Client: The target is a response regulator from Mucilaginibacter, with this sequence: MTKTMFKKILVVEDDRKTLSSLYTLLMQHGYEVQTLTEAEYIFQEVTAFNPHLILLGALSHGSNGAMICAALKSAPLTSKIPVISVLGSKQSLVKLYENADCSPDDFIMKPINAQVLLNKIEYRFIAN

The starting minibinder is: SDEFMKELRKFLEENKDEFPGAAEMSVEELIEYFKEKILKVSEDDEAMLLLMAQILRRLVKYYKEQKEEEEKN

Here is the predicted structure of the unmutated complex.
Amino acid sequence: MTKTMFKKILVVEDDRKTLSSLYTLLMQHGYEVQTLTEAEYIFQEVTAFNPHLILLGALSHGSNGAMICAALKSAPLTSKIPVISVLGSKQSLVKLYENADCSPDDFIMKPINAQVLLNKIEYRFIAN
Amino acid sequence: SDEFMKELRKFLEENKDEFPGAAEMSVEELIEYFKEKILKVSEDDEAMLLLMAQILRRLVKYYKEQKEEEEKN
Repeated sequence: MTKTMFKKILVVEDDRKTLSSLYTLLMQHGYEVQTLTEAEYIFQEVTAFNPHLILLGALSHGSNGAMICAALKSAPLTSKIPVISVLGSKQSLVKLYENADCSPDDFIMKPINAQVLLNKIEYRFIAN
Repeated sequence: SDEFMKELRKFLEENKDEFPGAAEMSVEELIEYFKEKILKVSEDDEAMLLLMAQILRRLVKYYKEQKEEEEKN
């Protein structure tokens, strides 16, 4: 029996222009989308929304993106949810990948190419 | 895991013009080496950034595993 799937994406990003662009892009491609600008509420939002994938921004004002990724991957509720990191710099990429407890499933660099992002998202849903 | 390090060192030795001295570096030195390599790659070259980032992550995981094994002994 073919499984009918509604795919839910949580977008965590504190830059509201980027957030609005991602929301519009993903909604236009058939995803159910919730957004979050304050990463401290991420576990509350995951519990409420039950996303199938998380787009995790680098949180340009915080140094805690790698810690958030590590926390998501270590908790039983969230550890299986694919995380694609949205990064503004190579320094953020290094900080993310040097964390032994964080294993982001993929990343994309700003400025975001829409088709590249959509392909990465589709790949994660197929690979699962 | 030891297979990853053996293949990485073989790759570095085979490409020593690009990676001079890297095949002989400790795991800790390789971690710092690849962190610096990532910073030199163009942001437009996402394939190279992904490759270098994945090497960095595997090095970091290998190092953590070795420290955990040493603690058992």

Where do they meet?

Consultant: The structures here are all models, so every effect on binding is a prediction rather than a measurement. Residues I number from 90 upward are the target's, and lower numbers are the binder's. The binder's second and third helices, with the loop between them, cover a target helix bearing Lys90, Leu93, Val94, Tyr97 and Glu98. They also reach the loop around Ala100 and the strand holding Phe107 and Met109.

Client: What does L39V+E46Q do?

Consultant: Predicted affinity is about unchanged, so the starting design remains the current lead. Val39 keeps the backbone hydrogen bond to Lys90 but loses leucine's packing against Lys90, Gln91 and Val94. Gln46 gives up the hold on Met109. Ile38 gains contact with Leu93, which may compensate.

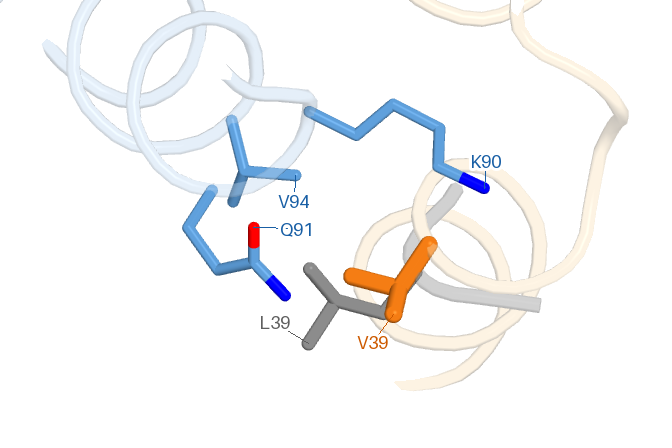
L39V beside Lys90, Gln91 and Val94, with the old side chain gray, the new one orange and target residues blue. The close-ups each come from a single predicted structure, whose polar contacts are dashed; some don't hold up in repeat predictions, and the text doesn't count them.

Client: And L50R+K61R, in the third helix?

Consultant: Predicted affinity increases, and this mutant becomes the current lead. Arg50 lies against Phe107 as leucine does, while adding a salt bridge to Asp106, despite the nearby positive Lys120. Where Lys61 only grazes Ala100, Arg61 rests on it and hydrogen-bonds to its backbone and to Ser103. Arginine's reach and many hydrogen-bond donors plausibly help, though either mutation could be responsible.

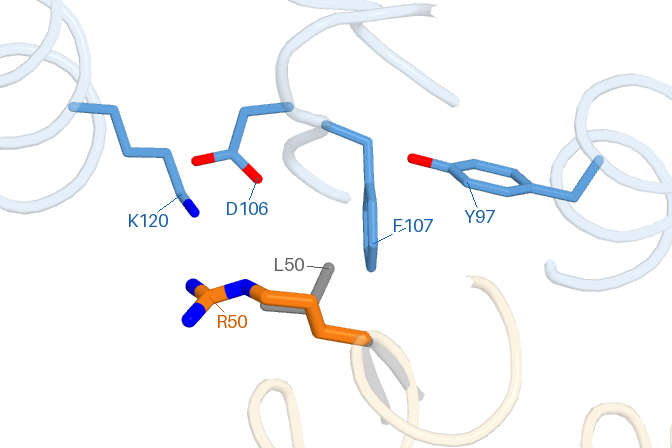
L50R with Tyr97, Asp106, Phe107 and Lys120.

Client: What about V41D+E46K+R50Y?

Consultant: It decreases predicted affinity. In the current lead, Glu46 pairs with Lys120, and reversing its charge removes that salt bridge. Tyr50 keeps Phe107 but loses the bridge to Asp106. In the loop, Asp41 retains the backbone bond to Lys90, although Leu39 loses its own. The cost could come from any of these.

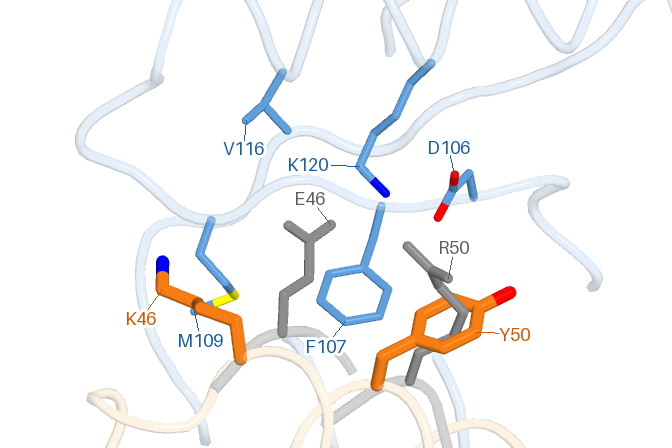
R50Y and E46K near Asp106, Phe107, Met109 and Lys120.

Client: How does I38F+R57I+R61N fare?

Consultant: Predicted affinity decreases sharply, and no reliable bound arrangement emerges, so I can only reason from the old contacts. Ile38 fits against Leu93 and Val94, where a ring may be too bulky. The other mutations replace Arg57, which lies on Tyr97, and shorten the side chain reaching Ala100 and Ser103.

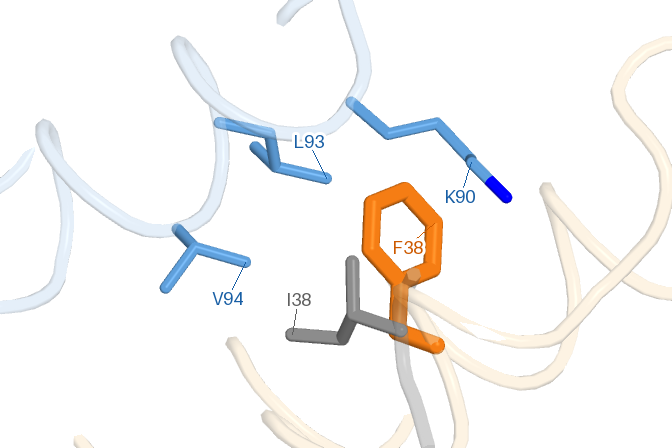
I38F beside Lys90, Leu93 and Val94.

Client: And V41T+L49I+R61E?

Consultant: This mutant decreases predicted affinity. Thr41 preserves the backbone bond to Lys90. Ile49, branched closer to its backbone, only skims Lys90, Leu93 and Phe107, all of which Leu49 contacts. Glu61 cannot donate arginine's hydrogen bonds and loses its grip on Ala100 and Ser103. Those two losses are the likely causes.

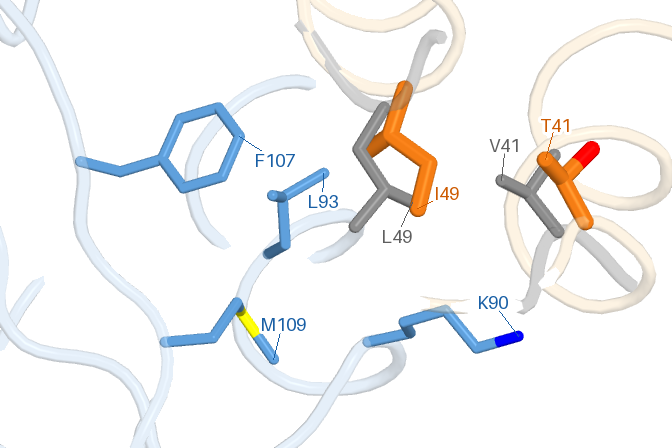
L49I and V41T with Lys90, Leu93, Phe107 and Met109.

Client: What happens with R50I+L56F+V60H?

Consultant: There is a large decrease in predicted affinity. Ile50 keeps Phe107 without the Asp106 bridge, and His60 keeps Glu98 but loses Ala100. Phe56 touches Val94, Tyr97 and Glu98 just as leucine does, yet the salt bridge from Lys35 to Glu98 disappears. The larger side chains may disturb the fit there.

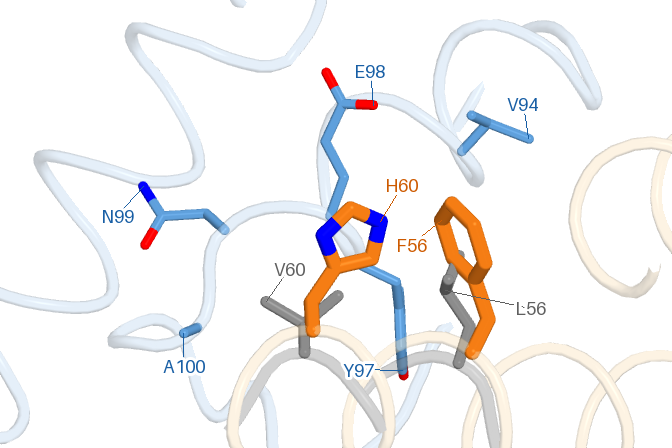
L56F and V60H near Val94, Tyr97, Glu98 and Ala100.

Client: What about E46W+L56W+K64D?

Consultant: Predicted affinity decreases steeply, leaving the binder's placement uncertain. Trp46 cannot form the salt bridge to Lys120, and Trp56 may crowd leucine's place against the target helix. Lys64 pairs with Asp101, so an aspartate would be expected to turn attraction into repulsion.

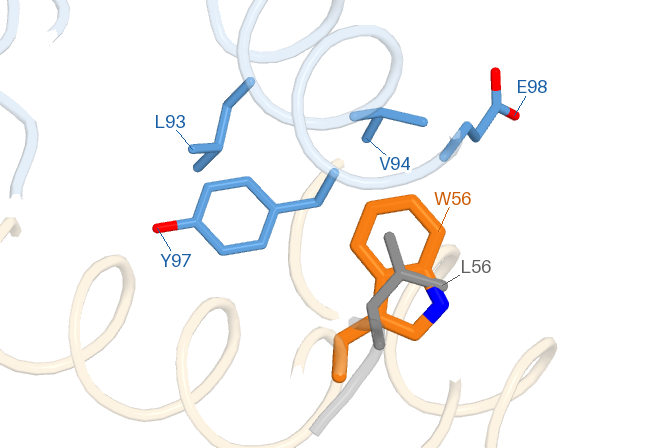
L56W with Leu93, Val94, Tyr97 and Glu98.

Client: And L49Q+L56G+R57Q?

Consultant: The decrease in predicted affinity is large, with no dependable model of the complex. Gln49 puts a polar group where leucine meets Leu93 and Phe107, and Gln57 offers Tyr97 a shorter side chain. Gly56 removes a central side chain altogether and may also loosen the helix.

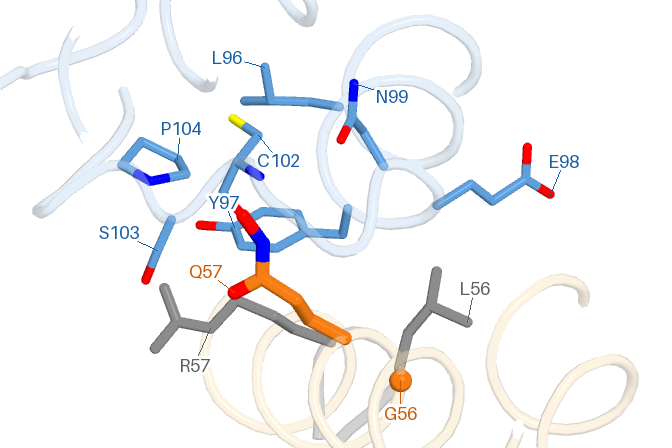
R57Q and L56G near Tyr97, Glu98 and Pro104.

Client: What does I38D+L39D+K64N give?

Consultant: A marked decrease in predicted affinity, again without a trustworthy bound structure. Ile38 and Leu39 together cover Leu93 and Val94, and burying carboxylates against these hydrocarbon side chains is probably costly. Asn64 also lacks the charge to pair with Asp101.

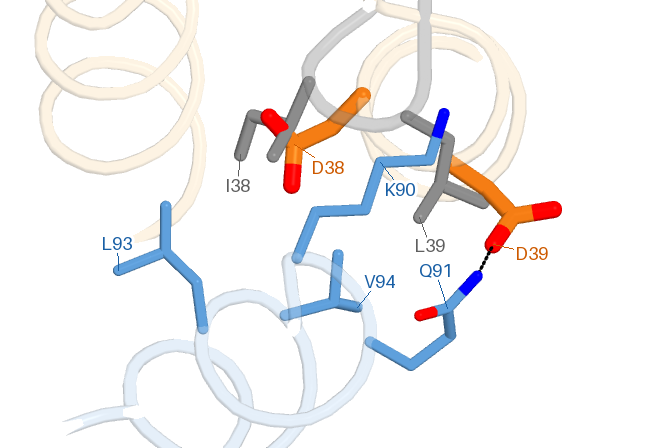
I38D and L39D beside Lys90, Gln91, Leu93 and Val94.

Client: How about V41T+E43K+R57H?

Consultant: Predicted affinity increases, making this the current lead. Arg57 contacts Tyr97 alone, whereas His57 nestles against Tyr97, Ala100 and Pro104 and hydrogen-bonds to the backbones of Tyr97 and Cys102. A compact polar ring seems to suit that loop. Lys43 keeps Lys90 and Met109 and adds a bond to the Lys110 backbone, while Thr41 binds as valine does. Leu49 slips off Lys90 and Leu56 off Val94, but the gains apparently outweigh that. No mutation earns the credit alone.

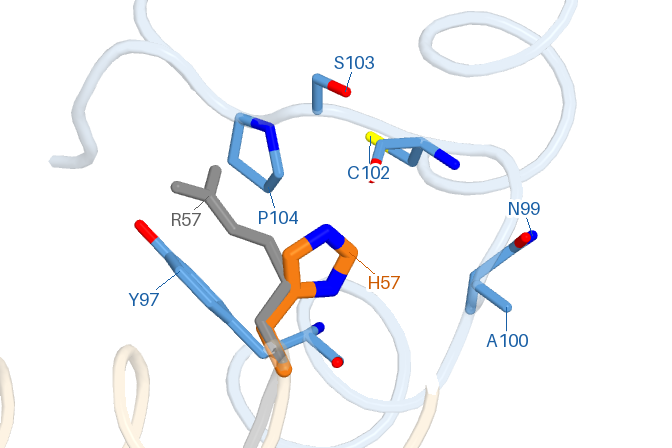
R57H with Tyr97, Ala100, Cys102 and Pro104.

Client: And K40A+L56A?

Consultant: Predicted affinity decreases greatly. Position 40 hardly reaches Lys90 with either side chain. Ala56 loses leucine's contacts with Tyr97 and Glu98, and His57 trades Pro104 for a bond to Ser103. Shrinking Leu56 is the likelier cause, as it removes packing from the middle of the interface.

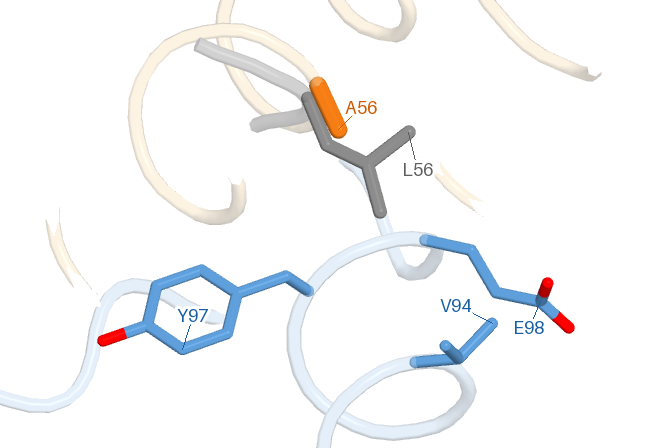
L56A beside Val94, Tyr97 and Glu98.

Client: What about L49M+H57D+K64Y?

Consultant: The mutant shows a decrease in predicted affinity. Met49 contacts Lys90 instead of Leu93, which Ala53 also loses. Asp57 keeps Tyr97 and bonds to Ser103, but gives up histidine's backbone bonds and its fit against Ala100 and Pro104. Tyr64 stays on Ala100 without the Asp101 bridge. Each could contribute.

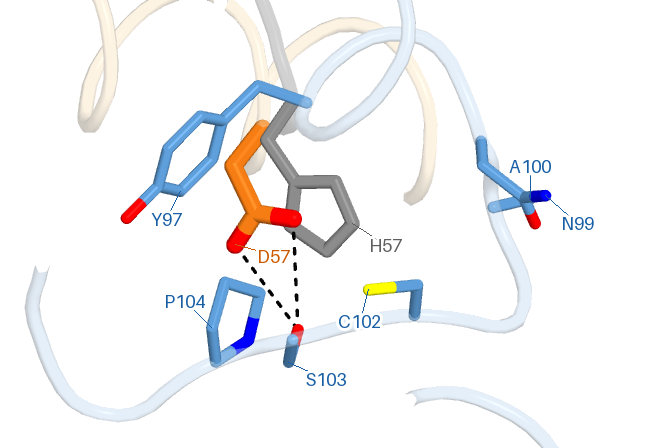
H57D with Tyr97, Ala100, Ser103 and Pro104.

Client: And K43I+H57W?

Consultant: Predicted affinity holds roughly steady, and the current lead stays. Ile43 keeps only Met109. Trp57 lies against Tyr97, Ser103 and Pro104, exchanging histidine's hydrogen bonds for one to the Asn99 backbone, and Leu56 regains Val94. The loop appears to accept another ring that can donate a hydrogen bond, though gains and losses may be cancelling.

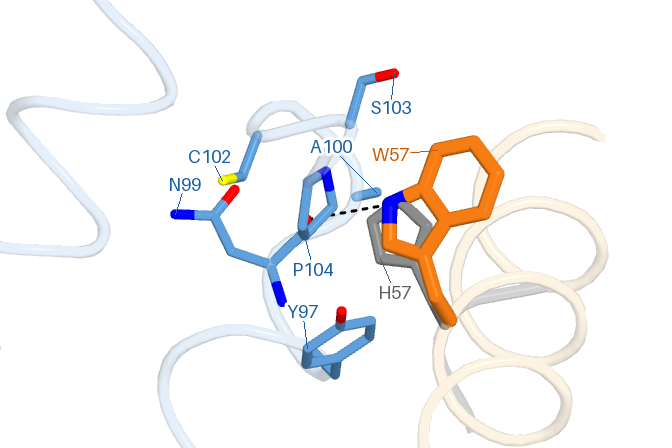
H57W with Tyr97, Asn99, Ser103 and Pro104.

Client: What comes of L39F+A53V+L56A?

Consultant: Predicted affinity decreases by a wide margin. Phe39 reproduces leucine's contacts, although neighboring Ile38 loses Val94. Val53 keeps Leu93 but exchanges Tyr97 for Phe107, and Ala56 retains Tyr97 without Glu98. Extra bulk elsewhere does not seem to replace Leu56, and may carry its own cost.

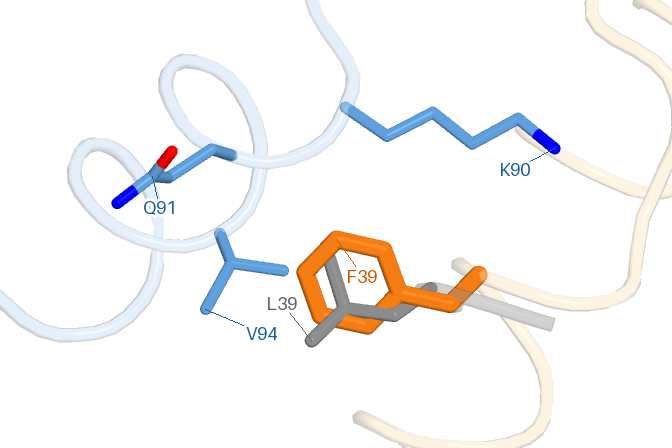
L39F beside Lys90, Gln91 and Val94.

Client: How does R50Y+K72R do?

Consultant: Predicted affinity is essentially level, so neither mutation is carried forward. Position 72 has no lasting target contact either way. Tyr50 rests on Asp106 and Phe107, and Leu49 picks up Phe107, while the salt bridges from positions 46 and 50 disappear. Packing can apparently stand in for those bridges, which suggests the decrease with V41D+E46K+R50Y owes more to the other mutations.

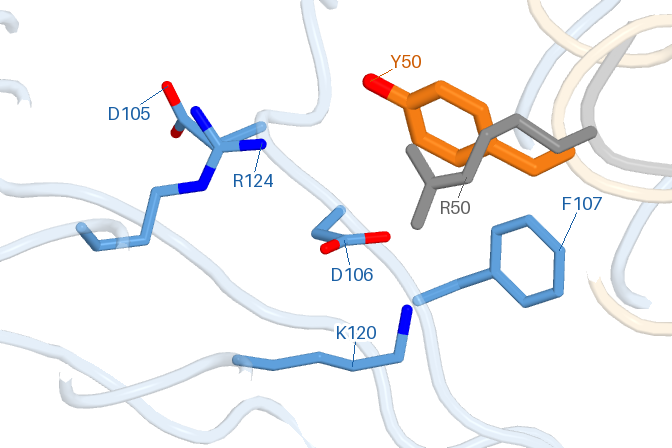
R50Y with Asp106, Phe107 and Lys120.

Client: And L39W+L49A+R50E?

Consultant: Predicted affinity decreases substantially, and the models settle on no convincing complex. Judging from the current lead, Trp39 may crowd the target helix, Ala49 is probably too short to cover Leu93, and Glu50 would face the like charge of Asp106.

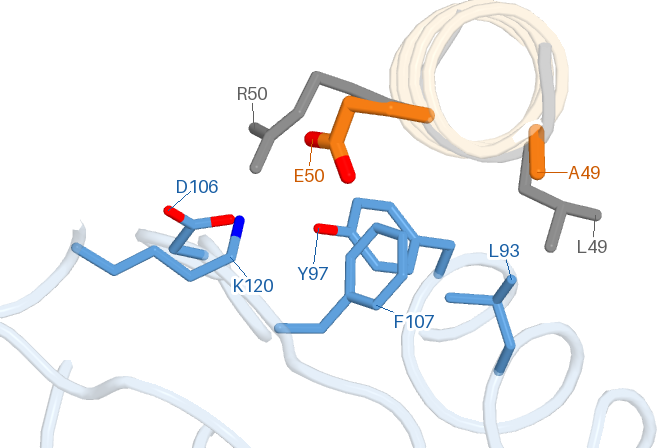
R50E and L49A, laid onto the earlier design's pose, near Leu93, Asp106, Phe107 and Lys120.

Client: What about R50F+L56Q?

Consultant: It brings a large decrease in predicted affinity. Phe50 lies on Asp106 and Phe107 much as the tolerated tyrosine does, so suspicion falls on Gln56. That polar side chain only brushes Tyr97 and Glu98, where leucine sits firmly. The bridges from Lys35 to Glu98 and Glu46 to Lys120 also go.

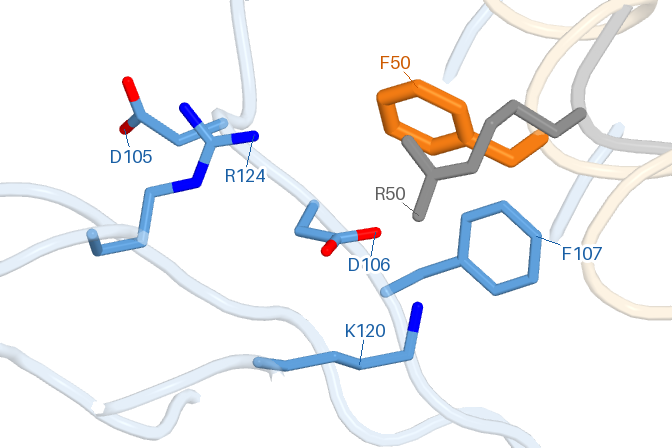
R50F with Asp106, Phe107 and Lys120.

Client: Which design comes out best overall?

Consultant: The one carrying V41T+E43K+L50R+R57H+K61R, with a confidently modeled interface and a large increase in predicted affinity over the start. Its sequence is: SDEFMKELRKFLEENKDEFPGAAEMSVEELIEYFKEKILKTSKDDEAMLRLMAQILHRLVRYYKEQKEEEEKN

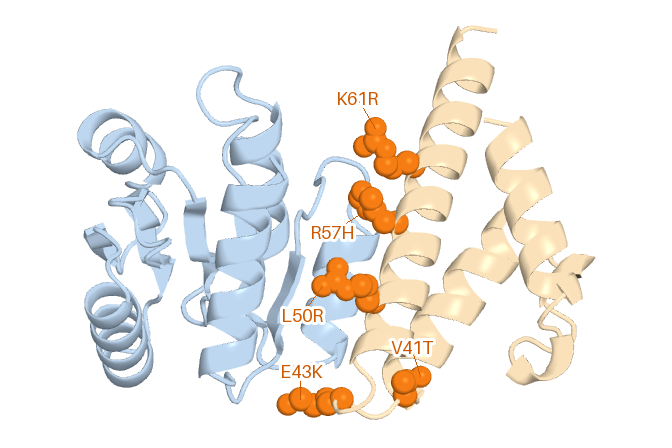
The final complex, with the target pale blue, the binder pale orange and side chains that differ from the start as orange spheres.

Client: So what does this target want from a binder?

Consultant: The predictions favor a close-fitting aliphatic core against the target helix, made of Ile38, Leu39, Leu49, Ala53, Leu56 and Val60. Leu56 is the clearest case: every mutant making it smaller, larger or polar has far lower predicted affinity, though each carries other mutations too. Position 39 also tolerates valine.

Around that core, they favor a hydrogen-bonding ring at 57, histidine or perhaps tryptophan, and arginine at 61 to reach the Ala100 loop. Position 50 suits arginine or tyrosine over Phe107 and beside Asp106. Lys35 and Lys64 complement Glu98 and Asp101, while positions 41, 43 and 46 appear more permissive. The predictions argue against charged or polar groups in the core, shrinking Leu49, changing Leu56, and placing acids at 50, 57, 61 or 64, along the target's Asp101 to Asp106 stretch.